Client: The target is a putative peptidase from a viral metagenome, possibly just one domain of it.

Target sequence: MWELIRALFQVFKSGNPTGNVPSPRYDIPDDYEFLETTVLNTNSMEPLIDVGHTVLLSDKPEFIDNLKVGDIIIWEIEGRRIIHSVVEVGNDGEWYCRTKGLNLNQRDPDIIRRKDILYAVLGVYWSKSKYSLTAEIGD

Starting nanobody, numbered sequentially: QVQLVESGGGLVQPGGRLRLSCAASGFTFSHADMQWYRQSPGTERELVAAINWAFGGTDYGDSVKGRFTISRDNAKTTVYLEMNSLKPEDTATYYCSAHYNFRDYWGRGTQVTVSS

Computed backbone of the complex, before any changes:
């Protein structure tokens, strides 16, 4: 429990330092049960998230309905599931966001609607997951 | 409680194929990362294949890459290992593993023997 809570504050200083987004980003109850999974097959979020890292996830509306630039989400369109950073939030008659992988040169071409968003990423453990088969750090 | 039950092991000739199954119960399978490990006597348990729940991402040990395929069926709460082009070096006890809610769970294993 405590190690999980400590890990959450390190990475999600999101958004432009304009002073409009509170830091820390999320109010999470002490007894909150995160979903978690290991990243196995993408490096598009390097250097922040890479193969072998564990991401802490939530599907609860209180995290997804208040997204800001710099937040990280998992979205799905046409069976593709992508973990990327929010780089734009807007409303063109309906709420939308645009995303980008940190390790990529271009924004994703997709327009992301609320219904496409599966999870907010609330934290990252940078310790190597024992389920990663990538080369060991320091080799 | 949590149960992982492997099946599908057996004796097979080199070049043969097998499909292992691991039936899971007692936890939310659709939010668990699943793995196959193997171990021969006198060696450490080694990770063979992994599949995450959130992205459908997979990864494999170098010695099995291209020959083995991990997959999952959330409706049946089952993870599979398709093993093709089996070699004597693949002889081992194969274990299903689940990582869920920051805990690891293990099955009892199923024996795979590749021999003439």
């Amino acid at each position: 429990m405590w190690e999980l809570i400590r890990a959450l504050f390190q990475v999600f200083k999101s958004g432009n330092p304009t002073g409009n987004v509170p830091s820390p980003r999320y109010d999470i109850p002490d007894d909150y049960e995160f979903l978690e999974t290991t990243v196995l097959n993408t490096n598009s979020m390097e250097p922040l998230i890479d193969v072998g890292h564990t991401v802490l996830l939530s599907d609860k509306p209180e995290f997804i309905d208040n997204l800001k630039v710099g937040d990280i989400i998992i979205w799905e369109i046409e069976g593709r599931r992508i973990i990327h950073s929010v780089v734009e939030v807007g409303n063109d008659g309906e709420w939308y966001c645009r995303t980008k992988g940190l390790n990529l040169n271009q924004r994703d071409p997709d327009i992301i609607r609320r219904k496409d968003i599966l999870y907010a990423v609330l934290g990252v453990y940078w310790s190597k997951s024992k389920y990663s088969l990538t080369a060991e750090i320091g080799d | 409680q949590v149960q992982l039950v492997e099946s599908g092991g057996g004796l097979v000739q080199p070049g043969g194929r097998l499909r292992l199954s691991c039936a899971a119960s007692g936890f939310t399978f659709s939010h668990a990362d699943m793995q196959w490990y193997r171990q021969s006597p006198g060696t450490e348990r080694e990770l063979v294949a992994a599949i995450n729940w959130a992205f459908g991402g997979t990864d494999y040990g170098d010695s099995v890459k291209g020959r083995f395929t991990i997959s999952r069926d959330n409706a049946k709460t089952t993870v599979y290992l398709e093993m093709n082009s089996l070699k004597p070096e693949d002889t081992a006890t194969y274990y299903c593993s689940a990582h869920y809610n920051f805990r690891d769970y293990w099955g009892r294993g199923t024996q795979v023997t590749v021999s003439s």

Consultant: All structures and binding effects discussed here are computed predictions, not measurements.

Client: What does A54->L do? This CDR2 alanine touches target T37, and its backbone hydrogen-bonds to R81.

Consultant: The candidate is expected to be a stronger binder and becomes the parent sequence. Leucine keeps both contacts and adds target L57, I74 and Y119, though binder F55 loses I74. It probably fills a hydrophobic space that alanine leaves open.

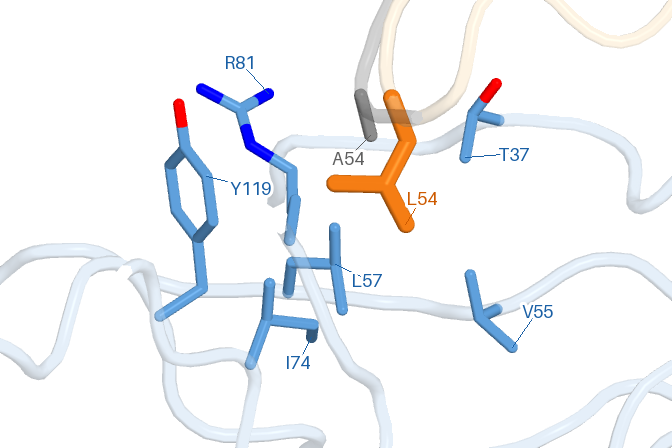
A54->L beside target T37, L57, I74 and Y119, with the old side chain gray, the new one orange and target residues blue. Dashes in these pictures mark polar contacts in a single prediction; some don't hold up in repeat predictions, and the text doesn't count them.

Client: And D33->T in CDR1? The aspartate rests against target T37, hydrogen-bonding to it and to the T38 backbone.

Consultant: It is predicted to weaken binding greatly. Threonine only grazes T37, both bonds disappear and the nanobody shifts. The aspartate seems to hold it in register.

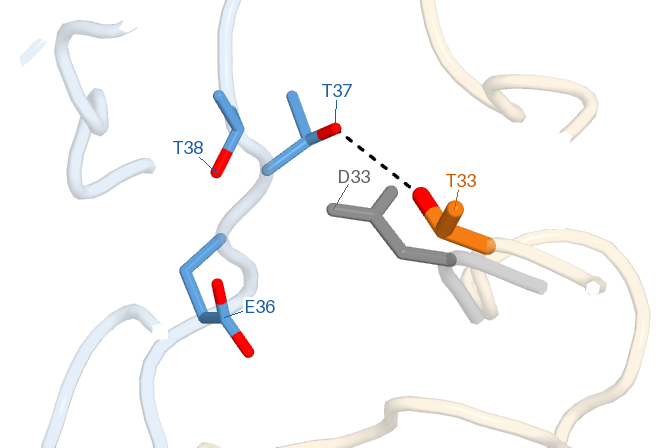
D33->T with target E36, T37 and T38.

Client: What about D33->Y, at that same contact with T37 and T38?

Consultant: The calculation strongly disfavors it. No reliable binding arrangement emerges, so any explanation is tentative, but a bulky ring may not fit there.

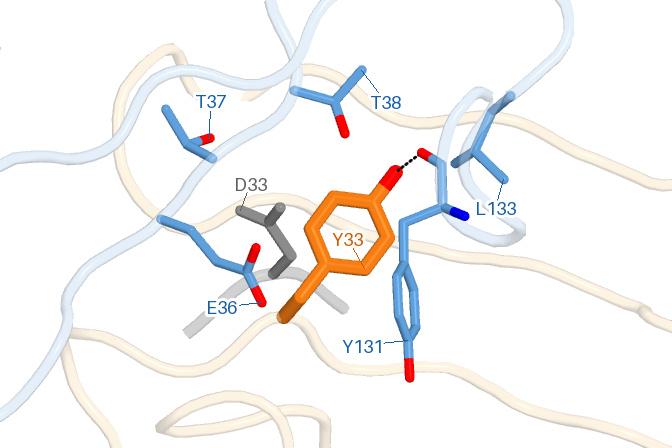
D33->Y with target T37, T38 and Y131.

Client: In CDR3, D104 forms a salt bridge with target K130 and a hydrogen bond with Y131. How does D104->Y fare?

Consultant: It ranks lower. Tyrosine merely brushes target K130 and A135, and losing the charge pair and hydrogen bond is the likely cost.

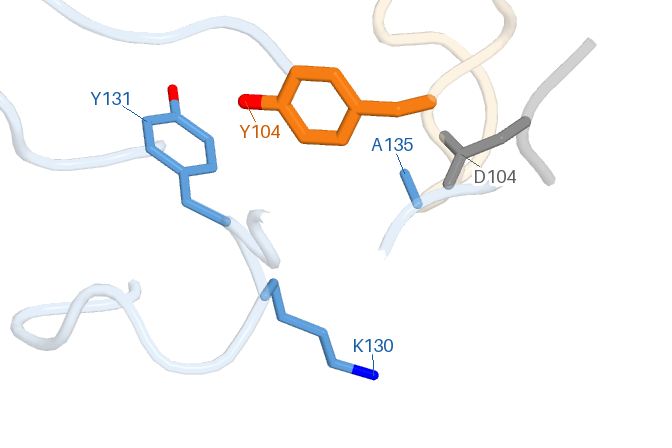
D104->Y with target K130, Y131 and A135.

Client: G57 in CDR2 has only fleeting contact with target L40 and N41. What happens with G57->E?

Consultant: This change is predicted to be advantageous and joins L54 in the parent sequence. Glutamate lies against both residues and hydrogen-bonds to the L40 backbone, apparently engaging a loop that glycine can hardly reach.

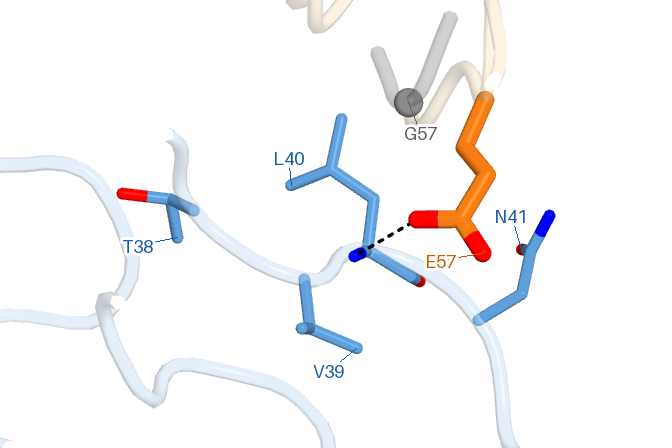
G57->E with target L40 and N41.

Client: Its neighbor T58 also just skims L40 and N41. What about T58->D?

Consultant: The ranking hardly moves, so the parent sequence stays. Aspartate only brushes L40, suggesting a peripheral position. Binder E57 gains a bond to the target's N41 backbone, without evident benefit.

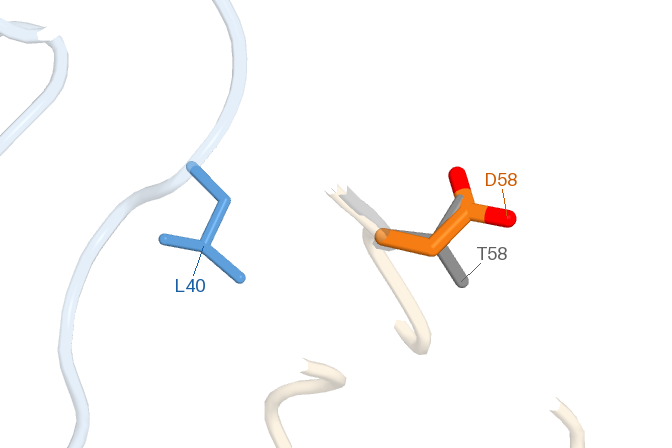
T58->D with target L40.

Client: How about H31->F? In the parent sequence, this CDR1 histidine leans on target L35 and hydrogen-bonds to Y119.

Consultant: It is predicted to be tolerated, with no gain to carry forward. Phenylalanine retains the L35 contact but gives up the hydrogen bond, which therefore seems dispensable.

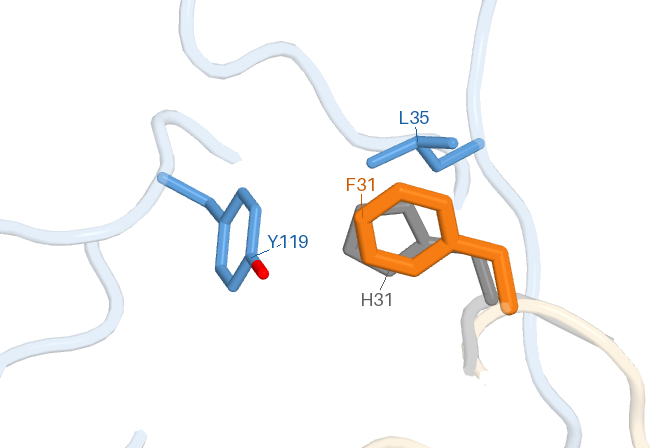
H31->F with target L35 and Y119.

Client: W53 in CDR2 contacts target L35, E36, T37, L57 and Y119, and bonds to the E36 backbone. What does W53->L do?

Consultant: That candidate is expected to be a much weaker binder. Leucine holds only T37, through packing and a backbone hydrogen bond. It presumably cannot cover the surface spanned by the indole, and it has no side-chain hydrogen-bond donor.

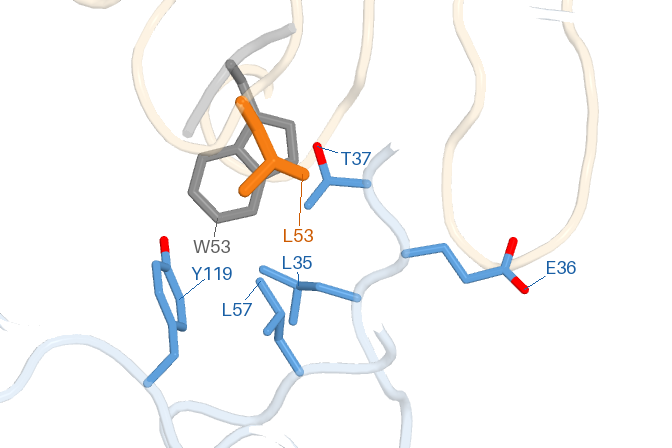
W53->L with target L35, E36, T37, L57 and Y119.

Client: And F55->V, where the CDR2 ring sits against target R81 and I83?

Consultant: The change is predicted to be highly damaging. Valine keeps only R81, and binder L54 loses target L57. A short side chain that branches close to the backbone may support this loop poorly.

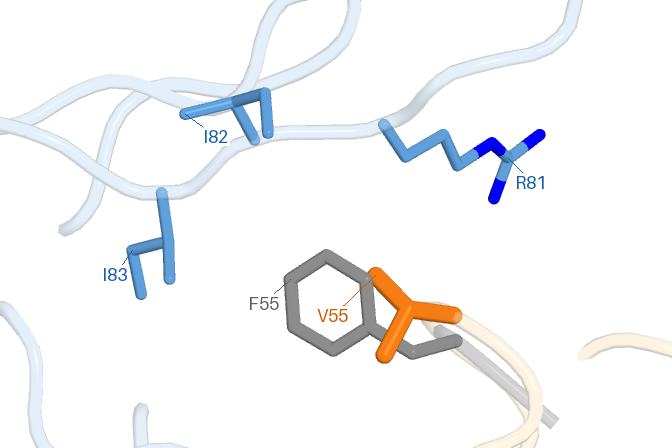
F55->V with target R81, I82 and I83.

Client: F102 in CDR3 touches target L4, I5, F34, E36 and L56, with a backbone bond to E36. What about F102->V?

Consultant: It ranks about level with the parent sequence, which is retained. Valine keeps only F34, but binder Y100 gains a hydrogen bond to target E33, and binder N101 one to the F34 backbone. These may compensate for the lost packing.

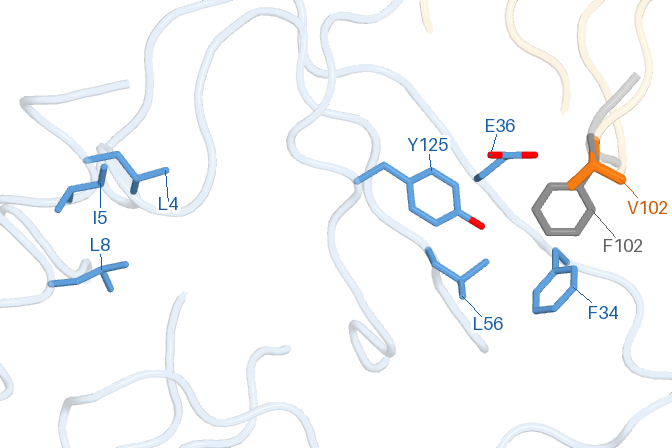
F102->V with target L4, I5, F34, E36 and L56.

Client: What does D33->Y do with E57 present? The aspartate still bonds to target T37 and T38.

Consultant: Again it ranks far lower. This time tyrosine settles against T38, but without either hydrogen bond. New bonds from binder E57 to target N41 and T42 evidently do not make up for that.

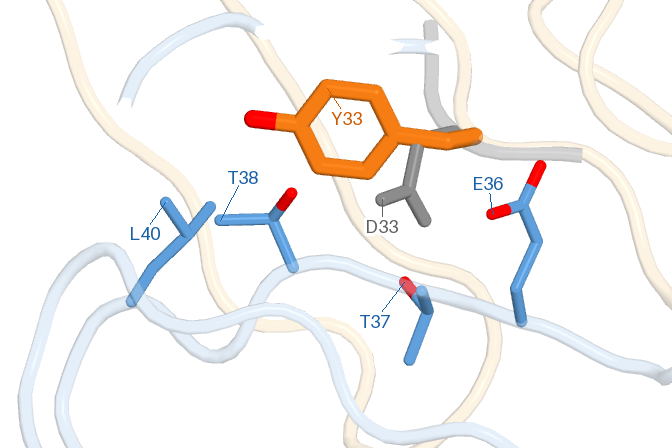
D33->Y with target E36, T37, T38 and L40.

Client: How does F55->L compare, replacing the ring that contacts R81 and I83?

Consultant: Predicted binding is essentially unchanged, and the parent sequence keeps F55. Like valine, leucine touches only R81, so losing I83 cannot alone explain valine's result. Here binder L54 keeps its contacts and E57 gains bonds to target N41 and T42. Leucine's greater length may preserve the loop's fit.

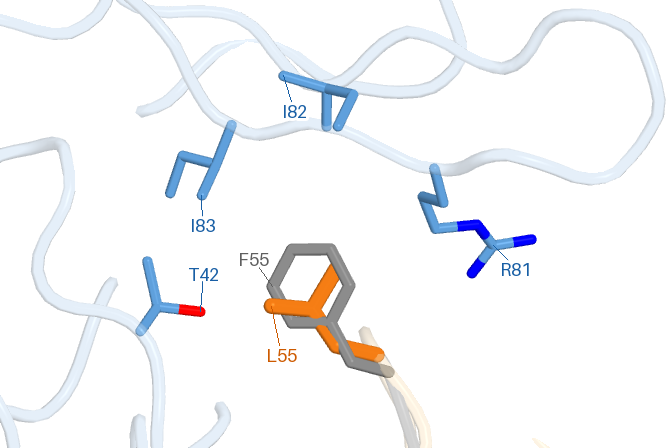
F55->L with target T42, R81 and I83.

Client: What about H31->E, at the histidine touching target L35 and Y119?

Consultant: The calculation neither favors nor disfavors it, so it is not adopted. Glutamate keeps L35, loses the Y119 bond and sits near the like charge of target D59. The position appears permissive.

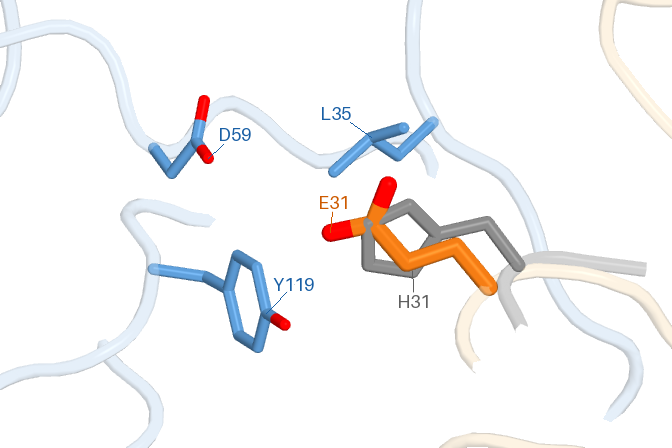
H31->E with target L35, D59 and Y119.

Client: And D33->H, in place of the aspartate bonded to T37 and T38?

Consultant: A much weaker binder is expected. Histidine contacts target T37, T38 and Y131 but makes neither hydrogen bond. As with threonine and tyrosine, touching this strand seems no substitute for bonding to it.

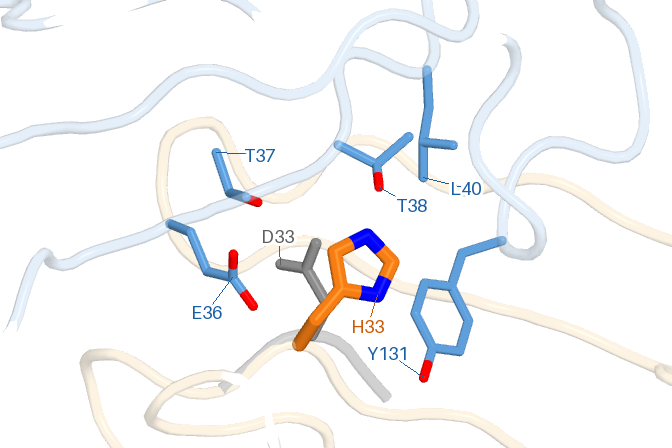
D33->H with target T37, T38 and Y131.

Client: R103 in CDR3 has no persistent contact with the target. What does R103->Y do?

Consultant: It is predicted to be neutral and is left out. Tyrosine finds no lasting partner either, probably because this position lies outside the interface.

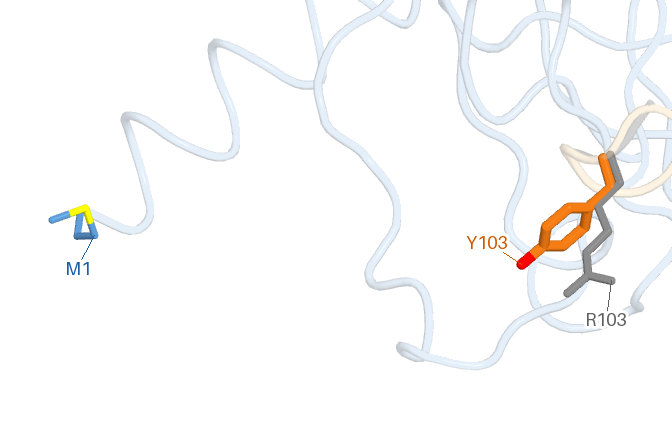
R103->Y with target M1.

Client: What about L54->M? The leucine contacts target T37, L57, I74 and Y119, with its backbone bonded to R81.

Consultant: Methionine is predicted to be tolerated, but leucine stays. The new side chain trades L57 for packing against R81 and keeps the rest, suggesting that either sizeable hydrophobic residue can fill this space.

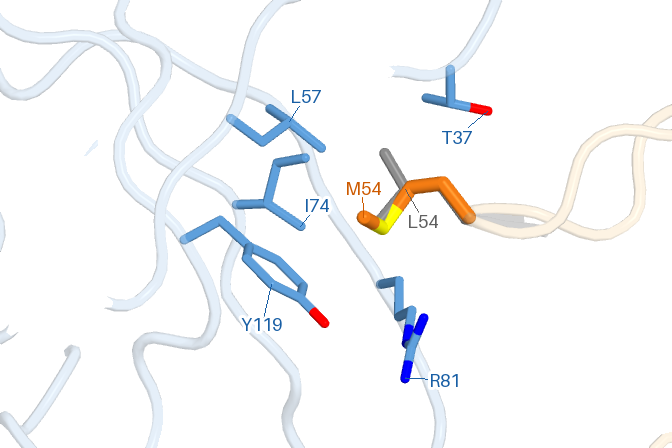
L54->M with target T37, L57, I74, R81 and Y119.

Client: And W53->R, replacing the indole that spans target L35 to T37, L57 and Y119?

Consultant: It is heavily disfavored by the calculation, and no dependable binding arrangement appears. With no contacts to interpret, I can only infer that a flexible, charged chain replaces a broad aromatic surface poorly.

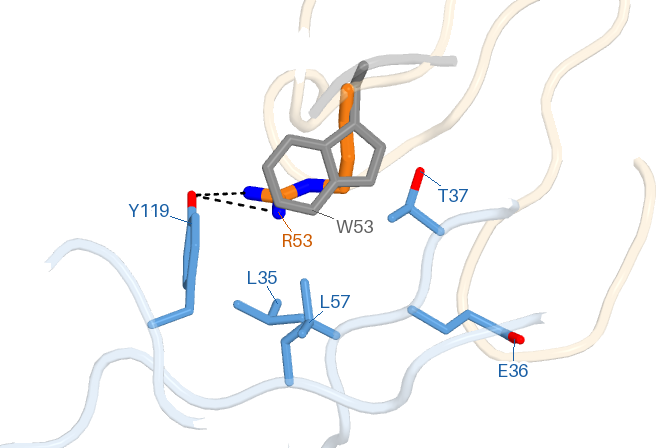
W53->R with target L35, E36, T37, L57 and Y119.

Client: Which design comes out best overall?

Consultant: The one carrying A54->L + G57->E. It ranks far higher than the start, and its interface is predicted with confidence.

Final sequence: QVQLVESGGGLVQPGGRLRLSCAASGFTFSHADMQWYRQSPGTERELVAAINWLFGETDYGDSVKGRFTISRDNAKTTVYLEMNSLKPEDTATYYCSAHYNFRDYWGRGTQVTVSS

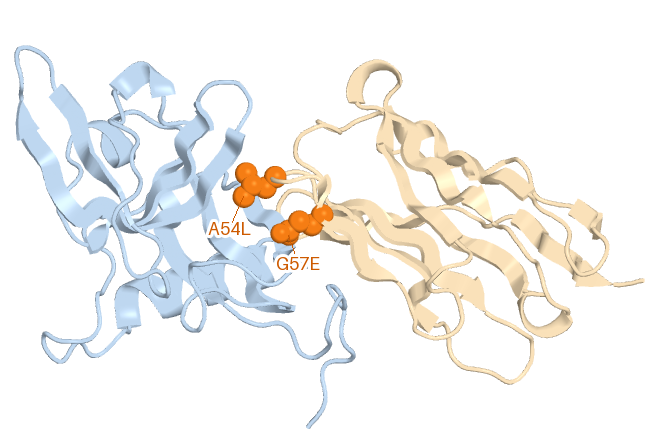
The final complex, with the target pale blue, the binder pale orange and the changed side chains as orange spheres.

Client: What does this target want from a binder?

Consultant: The predictions favor a close fit along the target strand from L35 to T38. Binder D33 supplies hydrogen bonds to T37 and T38, and W53 supplies a broad aromatic surface plus a bond to E36. Every replacement tried at either position is predicted to be highly damaging.

Beside them, the calculation prefers leucine or methionine at binder position 54, against target T37, I74 and Y119, and phenylalanine or leucine at 55, against R81. Glutamate at 57 is favored for reaching the target's L40 and N41 loop. Binder positions 31, 58, 102 and 103 accept the changes tried, without predicted gain.

The predictions argue against removing the carboxylate at 33, putting leucine or arginine at 53, or shortening 55 to valine. They also prefer aspartate to tyrosine at 104, although its salt bridge to target K130 is not a steady feature of the final model.